Interviewer: The target is 6-carboxy-5,6,7,8-tetrahydropterin synthase from Clostridium: MNTYYKFKFYINGRHSVTFGTNKSNIHPHTWEVVLIMKTKLDEEVNFTIFEKKLEEYFSNYEGKYLNELDEFIDINPTMENMGKILCEDIKALVDDEVLILKKIEISENPMRTYIIETI

The starting nanobody, numbered sequentially along its chain, is: QVQLVESGGRLVQTGGSLRLSCAASGDTFSIIRMGWFRQAPGKEREFVAAILWSVGITYYADSVAGRFTISRDNAKNTVALQMNSLKPEDTAIYYCAAIALLSDGTRVRYWGQGTQVTVSS

The two are predicted to dock like this:
Amino acid sequence: MNTYYKFKFYINGRHSVTFGTNKSNIHPHTWEVVLIMKTKLDEEVNFTIFEKKLEEYFSNYEGKYLNELDEFIDINPTMENMGKILCEDIKALVDDEVLILKKIEISENPMRTYIIETI
Amino acid sequence: QVQLVESGGRLVQTGGSLRLSCAASGDTFSIIRMGWFRQAPGKEREFVAAILWSVGITYYADSVAGRFTISRDNAKNTVALQMNSLKPEDTAIYYCAAIALLSDGTRVRYWGQGTQVTVSS
């Protein structure tokens, strides 16, 4: 039997995306981010510390025009690329915690979710 | 604090190949991303390639996709840019860049000094 914790966060922000020479207008989204985590063997989890660390991390995106953020100067801020960047960042942030990131899901509308499973 | 040192820039002929290297030193455990930018005379600095440090996913500018390959060596905190099928338009100063993620969730970007690549016709 495998057991997991699910955490859900929201980012309200704006972006524009480029396809070839075409750049979309600046437009807002509320991105839903779901994190699926597993505990390291039989360890107790301090959820307050962990959740605060992630809340502080996500606050760096809240209300922002993503294209102006340093991480998106060189990477088109599509939902898929956002998901990849969030995966890398959150793996680094939880590296010394009792939790292991197994999956991240990101969605900008309820019909389509981009999913990354970690190895 | 992170220091970045590029190497490998030189003069090459059109159609040739060149490998750039960038070594990171200092507080490197917080690096989450490394990559390459370039700046040709009279132009703005432009993105070339990036690699996400732990997951290994790579990104390329359209102008170099299929010709350039970014790679990393975890043990030595280095990234390399293999440049094949070089064109005169690839002539530029190539800058290594890194992004570190601090424990409070803020990011810091570091730049190298640059290495000159010149592609002759």

Designer: All structures and binding outcomes here are computed predictions, and none is measured in an assay.

Interviewer: The first mutant changes the nanobody's leucine 101 to valine and aspartate 104 to glutamate.

Designer: Both are in CDR3. Leu101 packs against the target's Asp89 and Leu93, while Asp104 grazes its Glu56 and Asn60. The pair is predicted to weaken binding, and no reliable pose emerges. Valine may be too short to reach, but the two effects can't be separated.

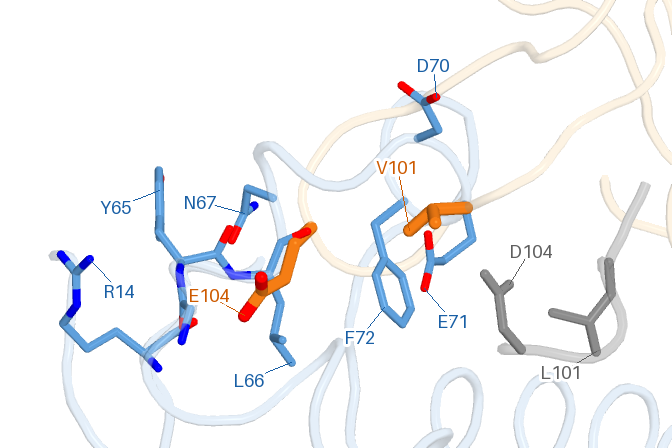
Leucine 101 to valine and aspartate 104 to glutamate, overlaid on the baseline pose, with old side chains gray, new ones orange and target residues, including Asp70 and Glu71, blue. The close-ups each come from a single predicted structure, whose polar contacts are dashed; the text counts only contacts that most of the models share.

Interviewer: What about isoleucine 32 to proline with leucine 101 to tyrosine?

Designer: Ile32, in CDR1, lightly brushes the target's Glu88, Asp89 and Ala92, near where Leu101 rests. This mutant is less likely to bind, by the model, and its placement is uncertain. Proline could distort CDR1, or tyrosine could crowd the target's helix.

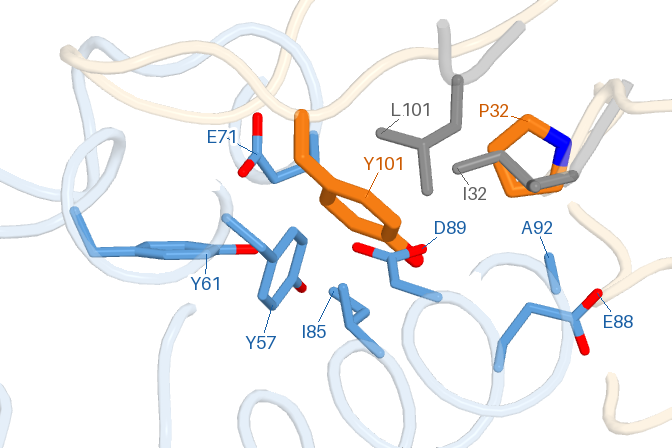
Isoleucine 32 to proline and leucine 101 to tyrosine, overlaid on the baseline pose, with target Glu88, Asp89 and Ala92.

Interviewer: And isoleucine 32 to leucine with isoleucine 57 to leucine?

Designer: Ile32 has those light contacts, and Ile57, in CDR2, lies against the target's Lys84. The modelled interface deteriorates, leaving no dependable pose. Both substitutions only move a branch in the side chain, so shape presumably matters at one of these positions or both.

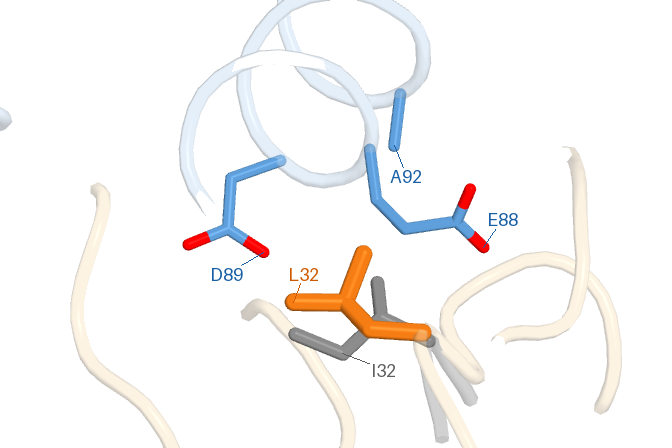
Isoleucine 32 to leucine, with target Glu88, Asp89 and Ala92.

Interviewer: Suppose isoleucine 32 to leucine comes with isoleucine 57 to phenylalanine and isoleucine 99 to arginine.

Designer: Ile32 skims the target's helix, Ile57 meets its Lys84, and Ile99, in CDR3, has no lasting contact. Together the three are predicted to weaken binding, with no convincing pose. Leu32 is shared with the previous mutant, which makes it a suspect without proving anything.

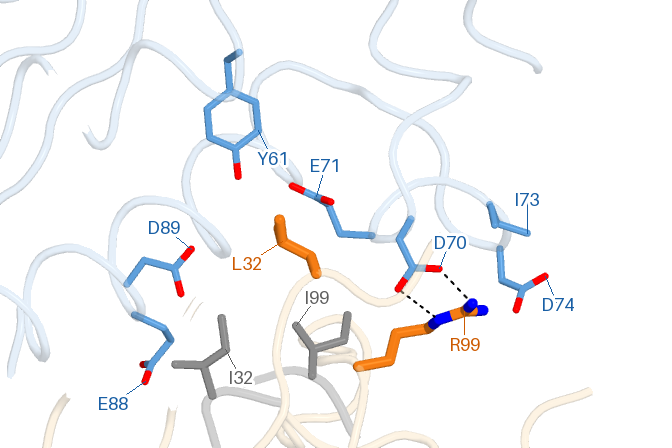
Isoleucine 99 to arginine and isoleucine 32 to leucine, with target Asp70, Glu71, Glu88 and Asp89.

Interviewer: What happens with isoleucine 99 to arginine, serine 103 to glycine and aspartate 104 to proline?

Designer: In this stretch of CDR3, Ile99 makes no steady contact, Ser103 just reaches the target's Leu93, and Asp104 grazes its Glu56 and Asn60. The modelled interface improves greatly, and this becomes the baseline.

Arg99 packs against the target's Asp70 and forms a salt bridge with it. The nanobody's Arg109 also bridges to Asp70, giving up a hydrogen bond to that residue's backbone. Gly103 still only brushes Leu93. Pro104 settles against the target's Lys53, Glu56, Tyr57 and Leu93, and its backbone bonds to Asn60 in place of the nanobody's Gly105. Adding positive charge and removing negative charge plausibly suits this acidic surface, and proline may stiffen the loop, but no single substitution can take the credit.

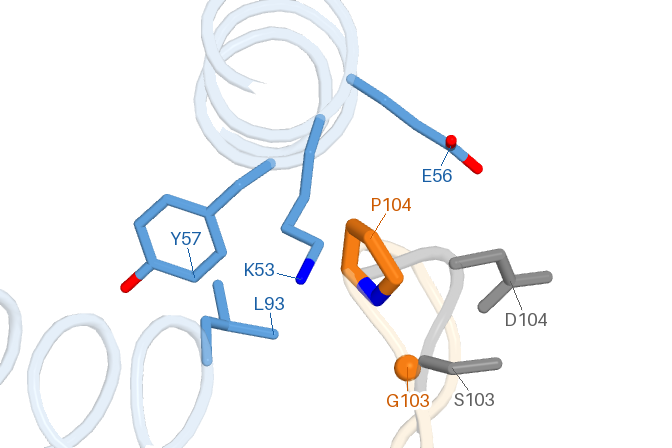
Aspartate 104 to proline and serine 103 to glycine, with target Lys53, Glu56, Tyr57 and Leu93.

Interviewer: On that baseline, how do isoleucine 32 to leucine and glycine 105 to arginine fare?

Designer: Ile32 still skims the target's Glu88, Asp89 and Ala92, and Gly105, in CDR3, scarcely meets its Glu56 and Asn60. By the model, the mutant is less likely to bind. Yet Leu32 packs more closely on its three neighbors, and Arg105 hydrogen-bonds to the target's Ser59. These added contacts don't explain the loss.

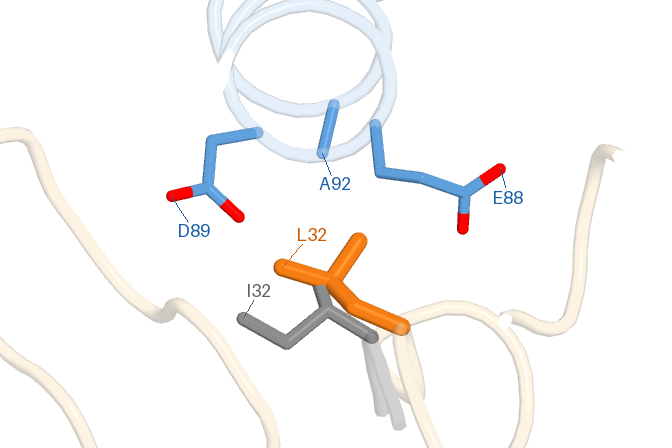
Isoleucine 32 to leucine, with target Glu88, Asp89 and Ala92.

Interviewer: What about leucine 52 to phenylalanine?

Designer: Leu52, in CDR2, rests on the target's Lys84. The substitution is predicted to weaken binding sharply, and the model finds no trustworthy pose. The ring is probably too bulky for the space against that helix.

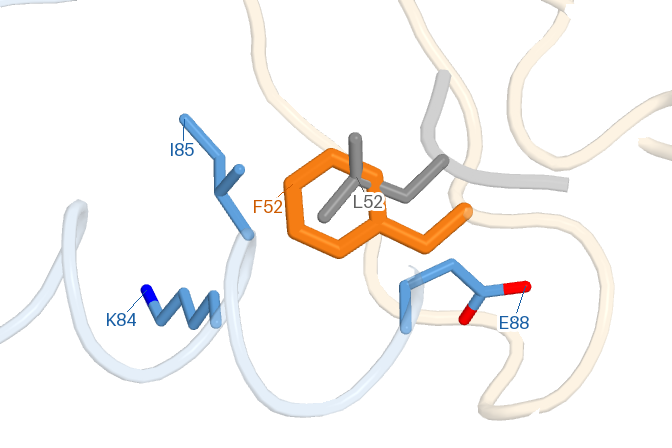
Leucine 52 to phenylalanine, with target Lys84, Ile85 and Glu88.

Interviewer: And leucine 101 to arginine?

Designer: Leu101 sits against the target's Asp89 and Leu93. The modelled interface deteriorates badly, with no settled pose. Although arginine could in principle pair with Asp89, the spot seems to need compact nonpolar packing.

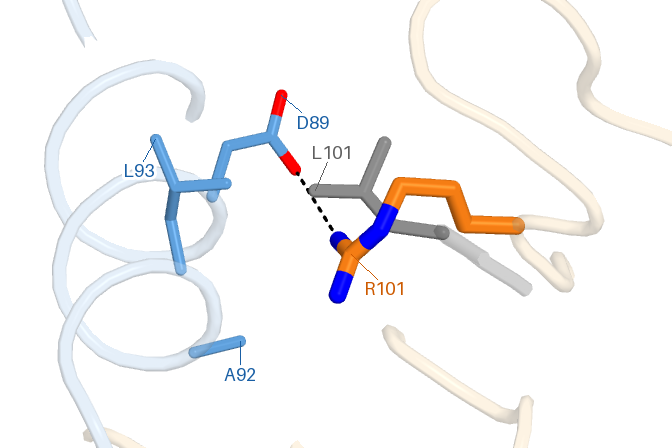
Leucine 101 to arginine, with target Asp89, Ala92 and Leu93.

Interviewer: What does isoleucine 32 to leucine do alone?

Designer: It replaces that faint contact with the target's Glu88, Asp89 and Ala92. The mutant is far less likely to bind, by the model, and can't be placed reliably. Leu32 may therefore have hurt the earlier combinations too. Such light contacts don't account for the effect; isoleucine's branching near the backbone might help shape CDR1.

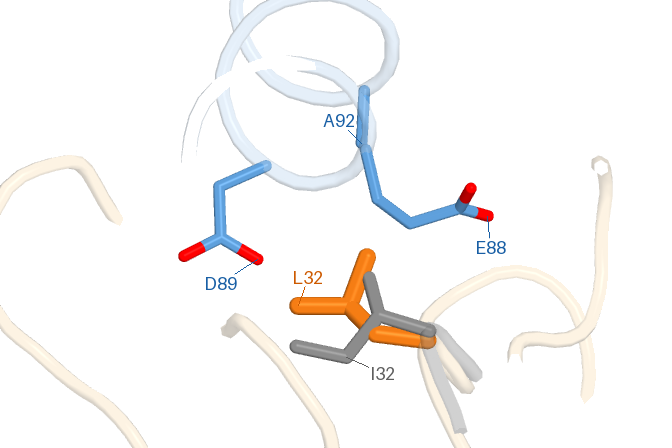
Isoleucine 32 to leucine, with target Glu88, Asp89 and Ala92.

Interviewer: How about leucine 101 to phenylalanine?

Designer: This again replaces the side chain lying on the target's Asp89 and Leu93. It is predicted to weaken binding greatly, and no clear pose remains. Being hydrophobic is apparently not enough, and leucine's size and shape seem to count.

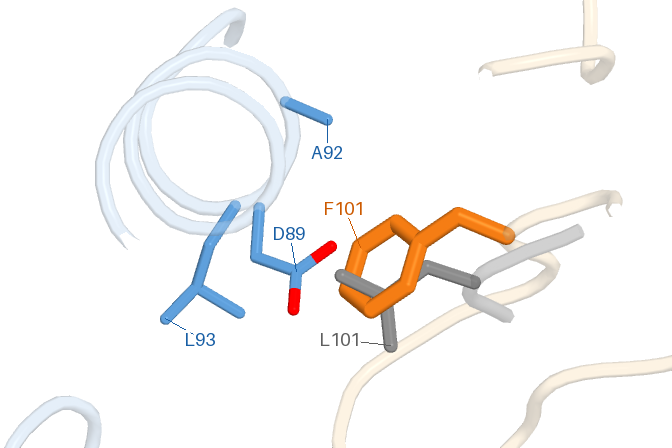
Leucine 101 to phenylalanine, with target Asp89, Ala92 and Leu93.

Interviewer: And arginine 99 to proline?

Designer: Arg99 packs on the target's Asp70 and makes a salt bridge with it. The modelled interface deteriorates severely, leaving the placement uncertain. Proline removes the charge and also constrains the backbone at the start of CDR3, and either could be responsible.

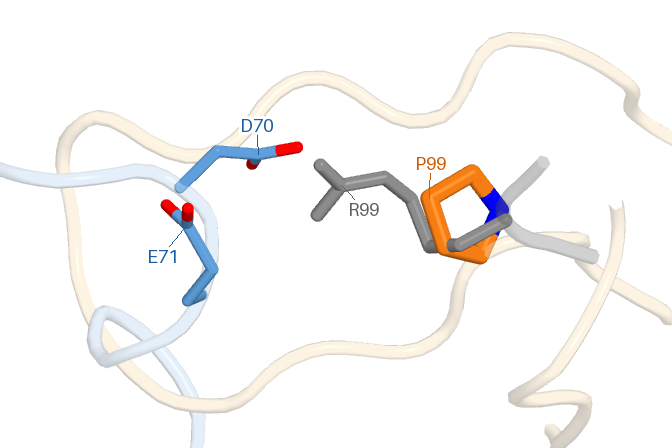
Arginine 99 to proline, overlaid on the baseline pose, with target Asp70 and Glu71.

Interviewer: What comes of tyrosine 59 to arginine?

Designer: Tyr59, in CDR2, packs on the target's Ile75 and Asn81 and hydrogen-bonds to Asn81. By the model, this mutant is much less likely to bind, and it has no dependable pose. A flexible, charged chain probably replaces the flat ring poorly, especially near the target's positive Lys84.

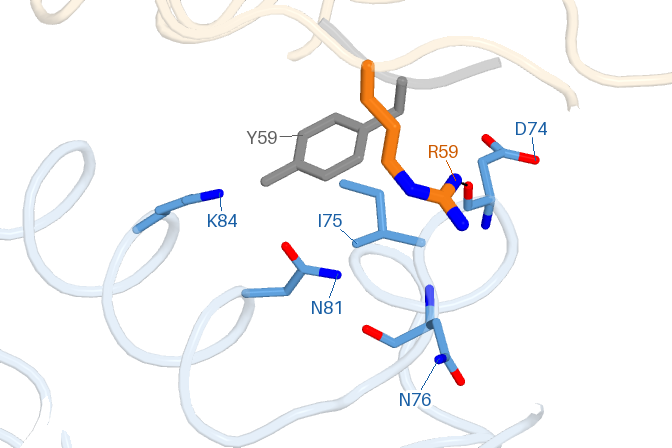
Tyrosine 59 to arginine, with target Ile75, Asn81 and Lys84.

Interviewer: Take tyrosine 59 to tryptophan, arginine 99 to phenylalanine and glycine 103 to serine together.

Designer: Tyr59 holds the target's Ile75 and Asn81, Arg99 pairs with its Asp70, and Gly103 brushes its Leu93. The combination is predicted to weaken binding by a wide margin. Trp59 keeps the packing and the hydrogen bond, and Ser103 touches as lightly as glycine, but Phe99 has no steady contact. Losing the Asp70 interaction is a plausible cause, though the other substitutions aren't cleared.

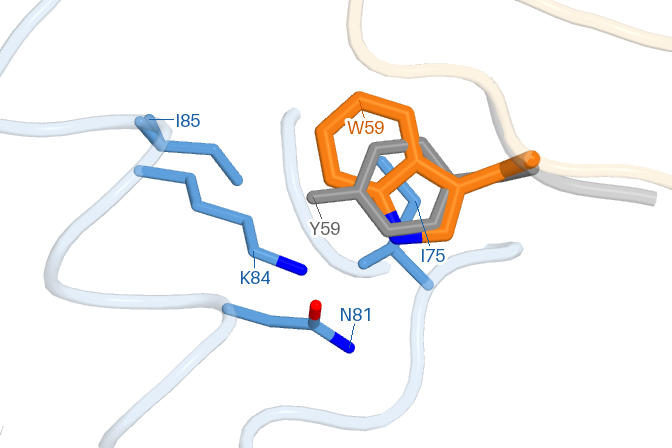
Tyrosine 59 to tryptophan, with target Ile75, Asn81, Lys84 and Ile85.

Interviewer: What about glycine 105 to arginine with arginine 109 to proline?

Designer: Gly105 hardly reaches the target's Glu56 and Asn60, while Arg109, at the end of CDR3, forms a salt bridge with its Asp70. The modelled interface improves, and the baseline takes both substitutions.

Arg105 packs along the target's Glu56 and hydrogen-bonds to its Ser59. Pro109 has no lasting contact, and Arg99's bridge to Asp70 also drops out in this prediction. A better grip on the helix, or a stiffer loop, may outweigh those losses. Arg105's earlier setback came alongside Leu32, which is harmful alone.

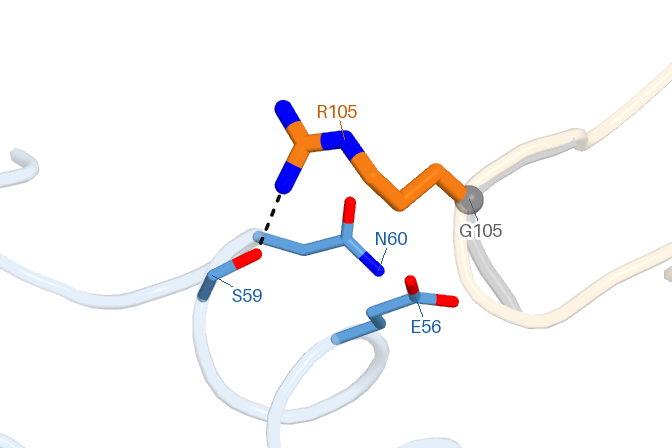
Glycine 105 to arginine, with target Glu56, Ser59 and Asn60.

Interviewer: And isoleucine 57 to phenylalanine by itself?

Designer: Ile57 lies against the target's Lys84. The mutant is more likely to bind, by the model, and becomes the baseline. Phe57 keeps that contact, and the nanobody's Val55 now packs on the target's Cys87. The ring probably offers a broader surface to lysine's hydrocarbon stem. Its earlier appearance also included Leu32, which may have masked a benefit.

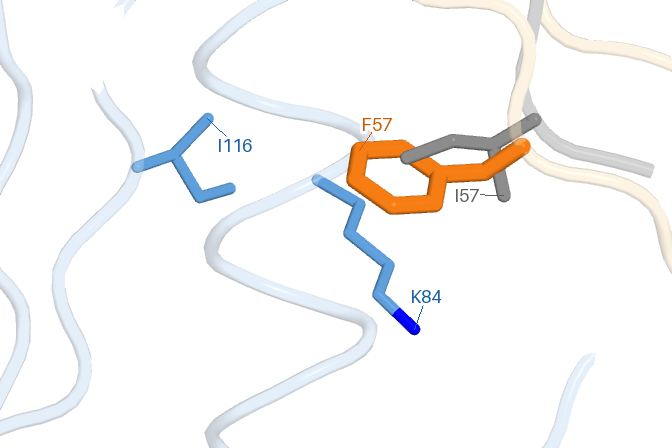
Isoleucine 57 to phenylalanine, with target Lys84 and Ile116.

Interviewer: How does tyrosine 59 to isoleucine fare?

Designer: Tyr59 provides packing on the target's Ile75 and Asn81, plus the hydrogen bond to Asn81. The substitution is predicted to weaken binding considerably. Ile59 keeps Ile75 but loses Asn81 entirely.

Elsewhere, the nanobody's Leu52 and Val55 lose the target's Ile85 and Cys87, respectively. Its Arg33 gains a salt bridge to Asp89, its Phe47 meets Ile75, and its Phe57 reaches Ile116. Those gains evidently don't compensate, which suggests that tyrosine's reach and hydrogen bond help seat CDR2.

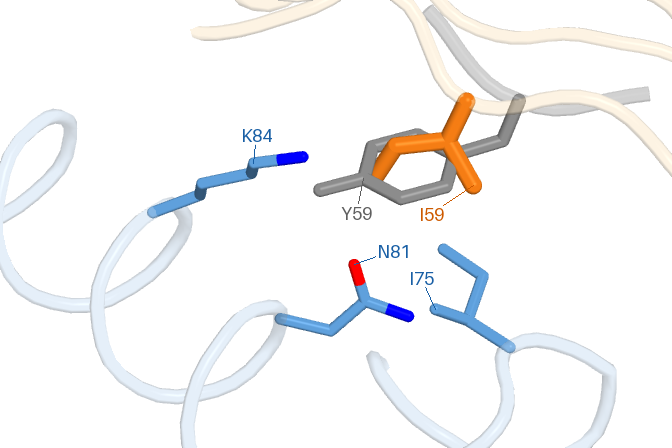
Tyrosine 59 to isoleucine, with target Ile75, Asn81 and Lys84.

Interviewer: What about serine 54 to glutamine?

Designer: Ser54, in CDR2, makes a backbone hydrogen bond to the target's Glu88 and another hydrogen bond to its Lys91. Predicted binding is essentially unchanged, so the baseline keeps serine. Gln54 retains the backbone bond and trades the other for packing on Glu88 and Lys91, apparently an even exchange.

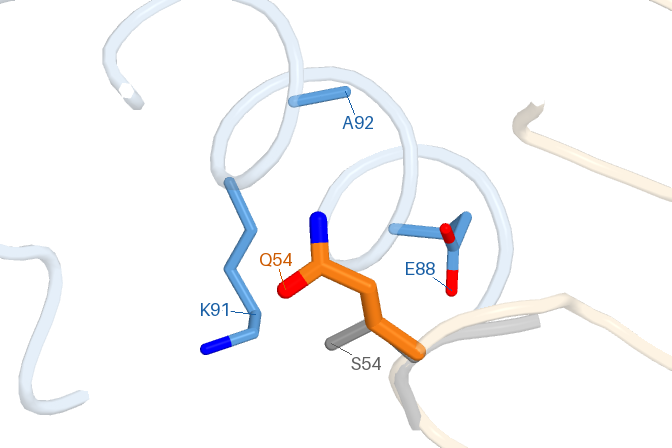
Serine 54 to glutamine, with target Glu88, Lys91 and Ala92.

Interviewer: And leucine 101 to glutamate?

Designer: Leu101 still rests on the target's Asp89 and Leu93. The modelled interface deteriorates steeply, with no credible pose. Glutamate would put a negative charge beside Asp89 and remove nonpolar packing on Leu93, which fits the apparent preference for leucine here.

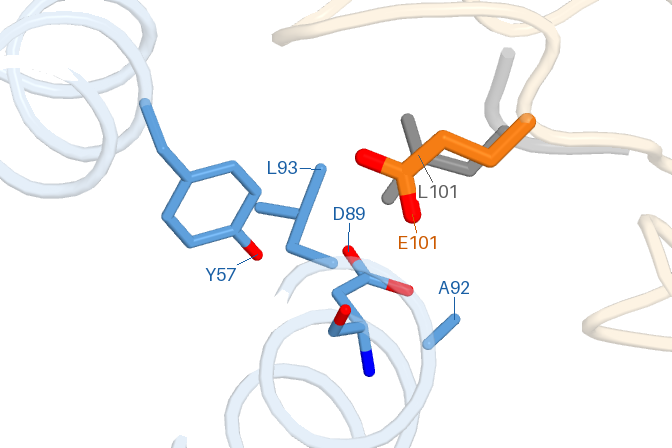
Leucine 101 to glutamate, overlaid on the baseline pose, with target Tyr57, Asp89, Ala92 and Leu93.

Interviewer: Which design comes out best overall?

Designer: The one carrying Phe57, Arg99, Gly103, Pro104, Arg105 and Pro109. By the model, it is far more likely to bind than the starting nanobody, and its interface is predicted with confidence.

Its sequence is: QVQLVESGGRLVQTGGSLRLSCAASGDTFSIIRMGWFRQAPGKEREFVAAILWSVGFTYYADSVAGRFTISRDNAKNTVALQMNSLKPEDTAIYYCAARALLGPRTRVPYWGQGTQVTVSS

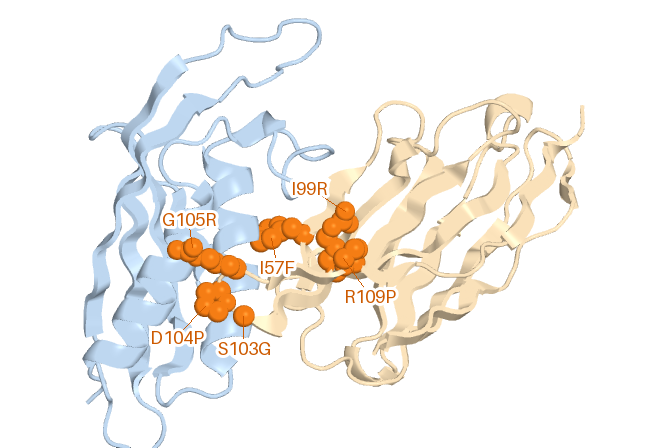
The final complex, with the target pale blue, the nanobody pale orange and side chains that differ from the start as orange spheres.

Interviewer: What does this target want from a binder?

Designer: The predictions favor closely fitted packing on its helices, with arginines reaching its acidic residues. In CDR2, that means Leu52 against the target's Lys84, Ile85 and Glu88, an aromatic Phe57 on Lys84, and Tyr59 packing on Ile75 and bonding to Asn81. Nanobody residues 53 to 55 hold Glu88 through backbone hydrogen bonds, and position 54 accepts serine or glutamine. The framework's Phe47 rests on the target's Asp74.

In CDR3, the favored design has Leu101 on the target's Asp89 and Leu93, and Pro104 on its Glu56 and Tyr57. Arg99 makes a salt bridge to Asp70 in the final model, Arg105 to Glu56, and Arg107 to Glu71 and Asp89. Arg99, Pro104 and Arg105 entered in combinations, so their individual worth is less certain, and Arg107 is untested.

On the nanobody, the predictions argue against charge or an aromatic ring at 101, phenylalanine at 52, arginine or isoleucine at 59, proline at 99, and even the modest step from isoleucine to leucine at 32.